# Minibinder variants against elongation factor 1-beta

The target was elongation factor 1-beta from Methanothermobacter thermautotrophicus.

Target sequence: MGDVVATIKVMPESPDVDLEALKKEIQERIPEGTELHKIDEEPIAFGLVALNVMVVVGDAEGGTEAAEESLSGIEGVSNIEVTDVRRLM

Starting binder sequence: SSRRARRRAKNQRVFRRYRDALTKRKAKLFAEMASAAARFGGGAGRREIRRLLRQFRRELRRLLRMLREADFPRLRALIRDLIREVEAMLQ

Structure prediction before any mutation:
Amino acid sequence: MGDVVATIKVMPESPDVDLEALKKEIQERIPEGTELHKIDEEPIAFGLVALNVMVVVGDAEGGTEAAEESLSGIEGVSNIEVTDVRRLM
Amino acid sequence: SSRRARRRAKNQRVFRRYRDALTKRKAKLFAEMASAAARFGGGAGRREIRRLLRQFRRELRRLLRMLREADFPRLRALIRDLIREVEAMLQ
Repeated sequence: MGDVVATIKVMPESPDVDLEALKKEIQERIPEGTELHKIDEEPIAFGLVALNVMVVVGDAEGGTEAAEESLSGIEGVSNIEVTDVRRLM
Repeated sequence: SSRRARRRAKNQRVFRRYRDALTKRKAKLFAEMASAAARFGGGAGRREIRRLLRQFRRELRRLLRMLREADFPRLRALIRDLIREVEAMLQ
């Protein structure tokens, strides 16, 4: 049994969303028991840039659900999707 | 329920914002195509116009892949219509 590493893709509501402010809000909203590893920018199209949020979730936290709820509630986020989940041995 | 109503309102907001971004990008594309025709003329102008159209099509396809059908059916339909329009211009 070990920690889970997940990538959560965060889509902004528009090209005008301040990505640096969004990154800061993500950092502040990471729930207890979840560690933020990194946030990468992924340009999509037309000024829209997705954020790929890599987190490590402790085994006792029941996976990524808390992080998903926290991030989906951030103003300026249109959608989130967990795109990768791996268990650390 | 109020949760469904909030999701619909959010999806409508996202639809309008993405549509506006697409509209701006299309206007910019047409300005770039007109500039290419004026600057290069002839065969070189046509080649540059085709390059611009293919780049726009790639951008549309990339955006389409990021949008779930269940959440954004109208936006996806709009993007598909734009792709068809671009493909007609490339013929």

All structures and binding effects described here were predicted by computation, not measured in experiments.

## The hydrophobic patch and its borders

The first variant changed binder Arg25 to Gln, Met66 to Val and Arg68 to Pro. Arg25, on helix 1, had rested against target Phe46; Met66, on helix 2, against target Lys9, Met11 and Ile44; and loop residue Arg68 against target Glu81. The predicted consequence was much better binding, and this became the running best. Gln25 kept target Phe46, Val66 lost target Lys9, and Pro68 met target Asn79. Proline may have stiffened the loop, but no single change could be credited.

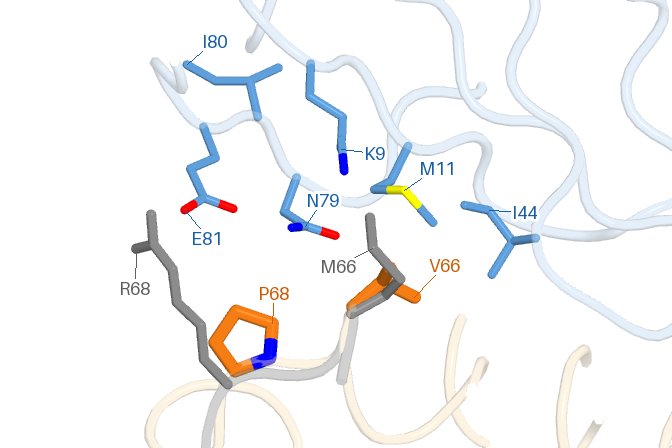
Binder Met66 to Val and Arg68 to Pro, with old side chains gray, new ones orange, and target residues including Lys9, Met11, Ile44, Asn79 and Glu81 blue. Here and below, any dashes link polar atoms that lie close in one sampled model; the text goes by what most predictions agree on, which may be fewer bonds.

Next came binder Tyr18 to Gln, Leu63 to Met and Phe72 to Ser. Tyr18, on helix 1, had hydrogen-bonded to the target's Pro12 backbone and touched its Glu13 and Leu48. Leu63, on helix 2, had met target Phe46, while loop residue Phe72 grazed target Ser78 and Asn79. The computed verdict was strongly unfavorable. The binder could not be placed reliably, so loss of the tyrosine's anchoring was only one possible cause.

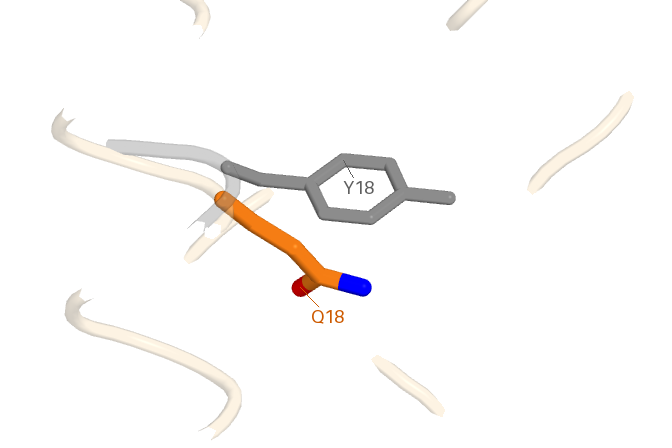
Binder Tyr18 to Gln, with the earlier binder overlaid on the variant's pose.

Another variant combined binder Arg17 to Lys, Val66 to Met and Phe72 to Gln. Arg17, on helix 1, had formed a salt bridge with target Glu13 and touched target Ser14; Val66 had contacted target Met11 and Ile44. The prediction read as a probable loss in affinity. Lys17 kept the same partners, Met66 regained target Lys9, and Gln72 made no lasting contact, which left the decline without a clear explanation.

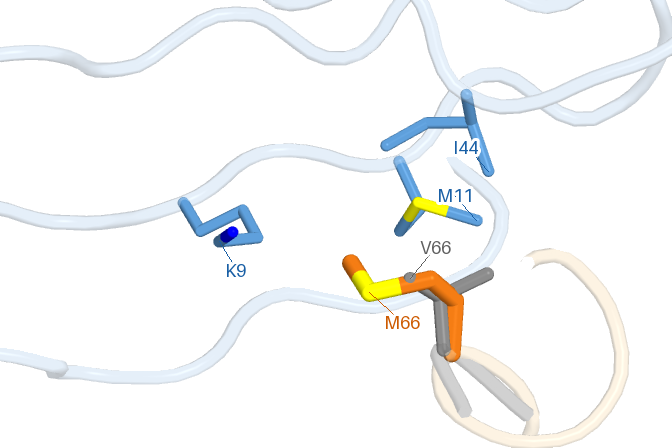
Binder Val66 to Met beside target Lys9, Met11 and Ile44.

Binder Gln25 to Met altered only a side chain lying against target Phe46. With it introduced, predicted affinity fell. Met25 still touched that ring, but binder Arg17 switched its salt bridge from target Glu13 to Asp16. That rearrangement may have mattered more than the added hydrophobicity.

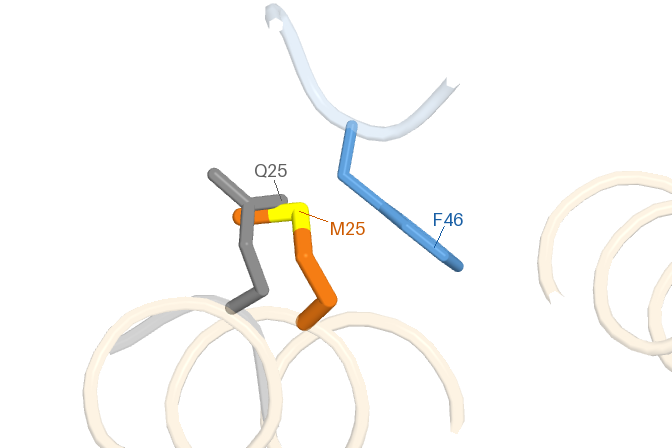
Binder Gln25 to Met beside target Phe46.

Binder Val66 to Met was then tried alone, over target Met11 and Ile44. Once it was introduced, the modelled interaction persisted about as before, and the running best stood. Met66 added target Lys9 and a backbone hydrogen bond to target Asn79, while binder Arg62 bonded to the target backbone at Pro43 and Ile44. The cost of ordering a flexible methionine may have offset these additions.

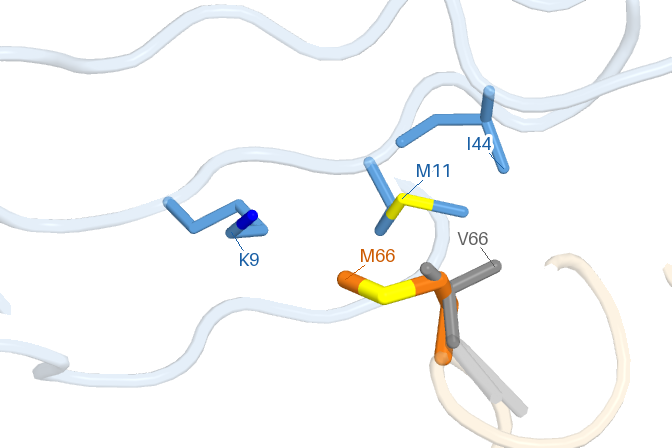
Binder Val66 to Met as a lone change, with target Lys9, Met11 and Ile44.

## Helix 1 and the target's Glu13 loop

Binder Lys10 to Leu, Val14 to Arg and Tyr18 to Asn came together on helix 1. Lys10 had hydrogen-bonded to the target backbone at Ser72 and Val77, Val14 had sat against target Glu13 and Ser78, and Tyr18 had bonded to target Pro12. The predicted effect was far worse binding. No dependable pose emerged. Lost hydrogen bonds or crowding by the long arginine could each have contributed.

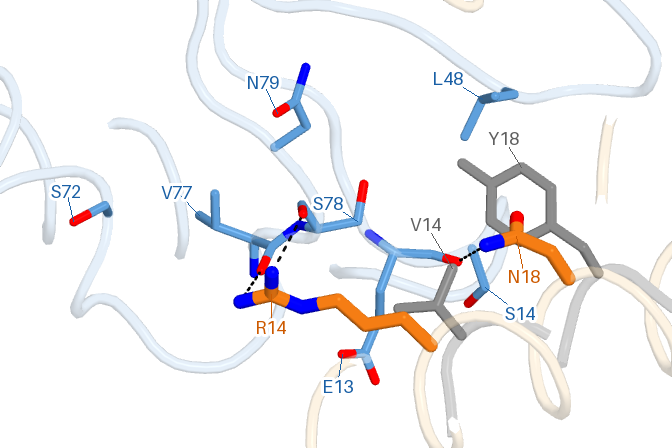
Binder Val14 to Arg and Tyr18 to Asn, with target residues including Glu13, Ser14, Leu48 and Ser78.

The next variant carried binder Arg17 to Asn, Lys24 to Arg and Val66 to Met. Arg17 had paired with target Glu13, Lys24 on helix 1 had no stable partner, and Val66 had touched target Met11 and Ile44. The computed verdict was strongly favorable, and all three changes entered the running best. Asn17 hydrogen-bonded to the target's Glu13 backbone, Arg24 brushed target Pro15, and Met66 again reached target Lys9 and Asn79. Since Met66 alone had been neutral, a short amide holding the loop's backbone was a plausible contributor.

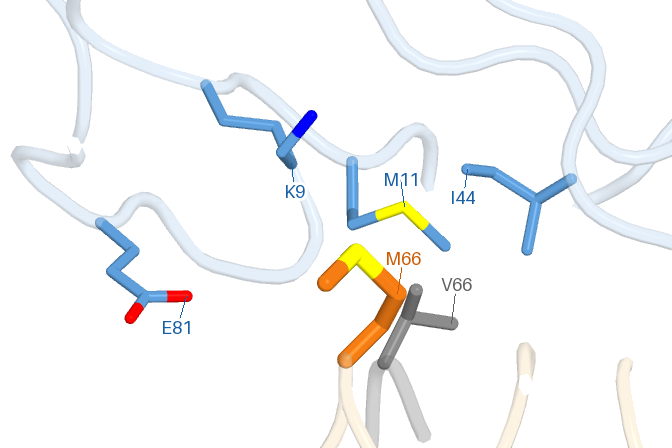
Binder Val66 to Met among target Lys9, Met11, Ile44 and Glu81.

## Around target Phe46 and Ile44

Binder Gln25 to Glu, Gly45 to Ser and Met66 to Ala followed. Gln25 had touched target Phe46, Gly45 on helix 2 had no regular contact, and Met66 had spanned target Lys9, Met11 and Ile44. The prediction suggested no real difference, and none was kept. Glu25 stayed on target Phe46, Ser45 found no partner, and Ala66 retained only target Ile44. Methionine's reach appeared dispensable in this combination.

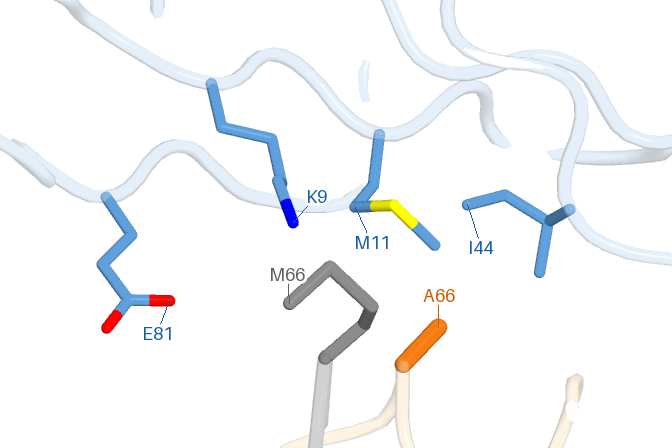
Binder Met66 to Ala among target Lys9, Met11, Ile44 and Glu81.

Binder Gln25 to Trp, Pro68 to Tyr and Phe72 to Ser replaced a neighbor of target Phe46 and two loop residues at target Asn79, where the proline's contact was faint. With these introduced, predicted affinity held steady, leaving the running best in place. Trp25 spanned target Pro15 and Phe46, while neither new loop residue engaged the target. Gains and losses may have cancelled.

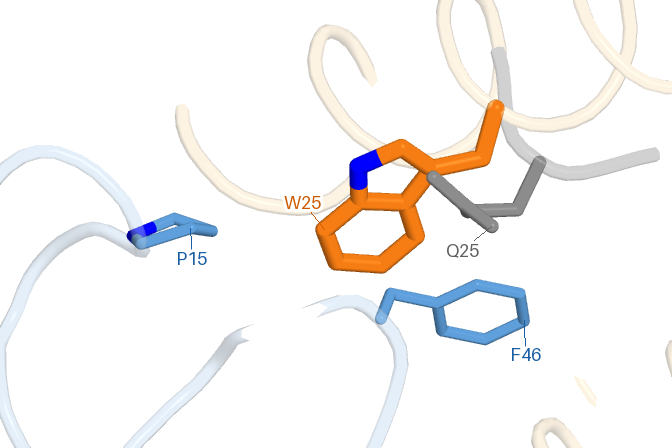
Binder Gln25 to Trp with target Pro15 and Phe46.

Binder Asn17 to Ser, Leu63 to Tyr and Pro68 to Gln were tried together. Asn17 had held the target's Glu13 backbone, Leu63 had nestled against target Phe46 and Leu48, and Pro68 had skimmed target Asn79. Once they were introduced, the modelled interaction weakened greatly. The binder's placement became uncertain. Tyrosine may have been too bulky for the leucine's space, though that change was not isolated.

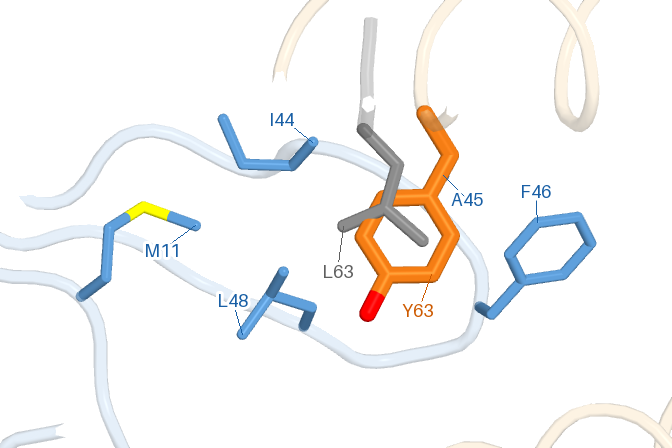
Binder Leu63 to Tyr with target Met11, Ile44, Ala45, Phe46 and Leu48.

Binder Gln25 to Glu, on its own, put a charge beside target Phe46. The predicted result was that binding held, and Gln25 was retained. Glu25 touched the same ring, suggesting that the methylene groups common to both side chains mattered more than their tips.

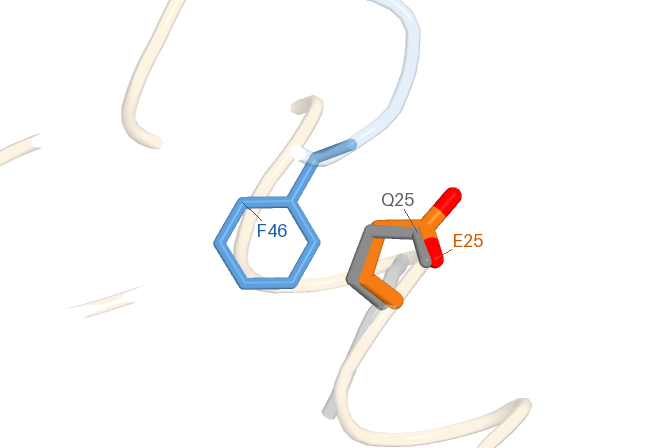
Binder Gln25 to Glu beside target Phe46.

## The target's Met11 strand and adjoining loop

A further variant changed binder Arg7 to His, Tyr18 to Phe and Met66 to Tyr. Arg7, on helix 1, had lacked a steady partner, Tyr18 had bonded to the target's Pro12 backbone, and Met66 had covered target Lys9, Met11 and Ile44. The computed verdict was unfavorable. His7 stayed unengaged, Phe18 lay along the target loop without the hydrogen bond, and Tyr66 kept target Ile44 but traded its other partners for target Glu42. Either the missing hydroxyl or the bulkier residue 66 could have been responsible.

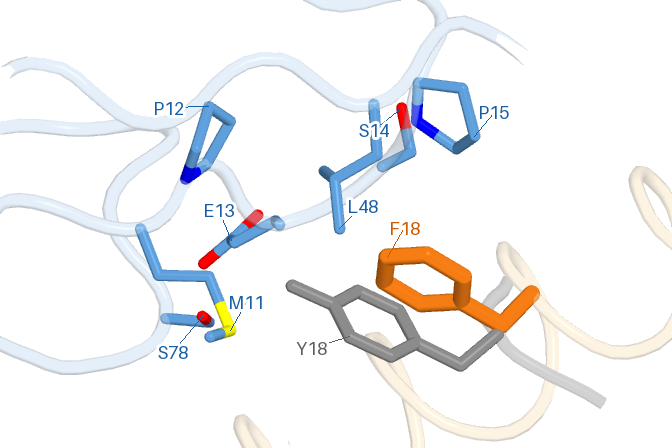
Binder Tyr18 to Phe with target Met11 through Pro15, Leu48 and Ser78.

Binder Phe56 to Val, Met66 to Asp and Phe72 to Thr came next. Phe56, on helix 2, had leaned on target Phe46, Met66 on target Lys9, Met11 and Ile44, and Phe72 on target Asn79. The prediction pointed to a large loss in affinity. Val56 still touched target Phe46, but Thr72 disengaged. Asp66 formed a salt bridge with target Lys9 while giving up hydrophobic contact and approaching target Glu42. Charge repulsion and poorer packing probably outweighed the new ion pair.

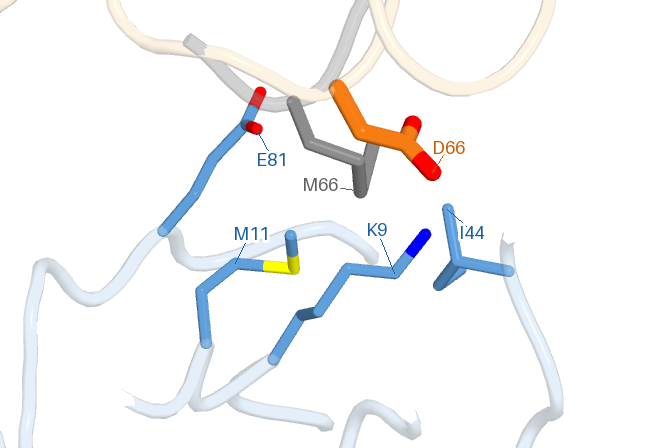
Binder Met66 to Asp among target Lys9, Met11, Ile44 and Glu81.

Binder Leu67 to Phe changed a loop residue with no consistent target contact. With it introduced, predicted affinity rose slightly, making this the running best. Phe67 reached target Met11, while binder Tyr18 exchanged that contact for target Ser14 and Pro15. Aromatic rings pack well against methionine, which may explain the modest gain.

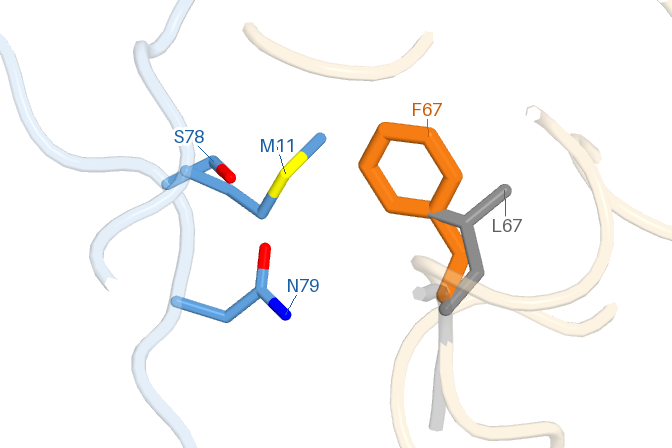
Binder Leu67 to Phe with target Met11, Ser78 and Asn79.

Binder Asn17 to Arg replaced the amide that bonded to the target's Glu13 backbone and touched its Ser14. Once it was introduced, the modelled interaction weakened. Arg17 kept target Ser14 and formed a salt bridge with target Glu13. This isolated comparison suggested that a short backbone hydrogen bond suited the loop better than a flexible ion pair.

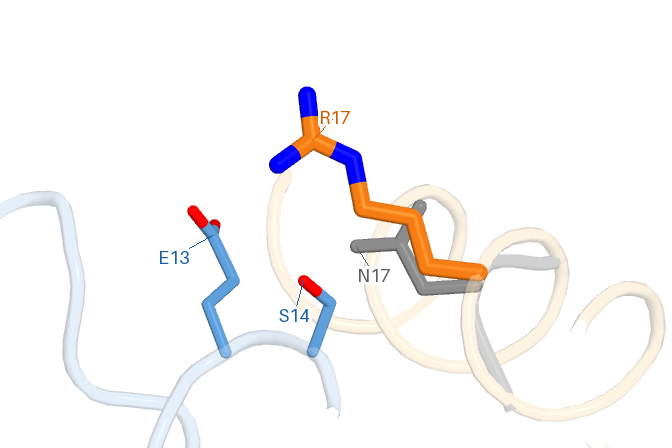
Binder Asn17 to Arg beside target Glu13 and Ser14.

## The whole interface

The best design overall was the Leu67 to Phe variant, predicted to bind far better than the start. It also carried Arg17 to Asn, Lys24 to Arg, Arg25 to Gln and Arg68 to Pro, with the original Met66 restored.

Final binder sequence: SSRRARRRAKNQRVFRNYRDALTRQKAKLFAEMASAAARFGGGAGRREIRRLLRQFRRELRRLLRMFPEADFPRLRALIRDLIREVEAMLQ

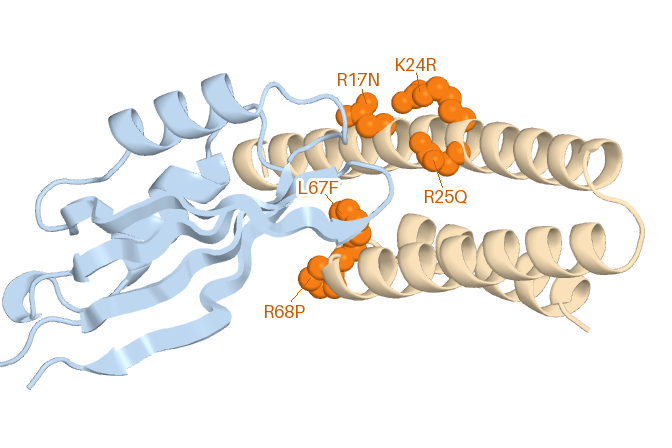
The final complex, with the target pale blue, the binder pale orange, and side chains that differ from the start as orange spheres.

The predictions favored a binder that combined hydrophobic packing with hydrogen bonds to the target's backbone. Binder Leu22, Phe56, Leu60 and Leu63 surrounded target Phe46, Met66 covered target Ile44 and Met11, and an aromatic residue at 67 added a little. Binder Lys10, Asn17, Tyr18, Glu59 and Arg62 bonded to the target backbone, while Arg13 and Arg24 paired with acidic target loop residues. Of these polar choices, only asparagine over arginine at 17 was tested alone.

Binder position 25 accepted Gln or Glu, and Trp alongside other changes, but Met fared worse. Position 66 tolerated Val, Met and, in combination, Ala. The predictions disfavored variants that replaced binder Tyr18 or Leu63, shrank Phe56, or put Asp or Tyr at 66, although each of those cautions rested on several changes made together.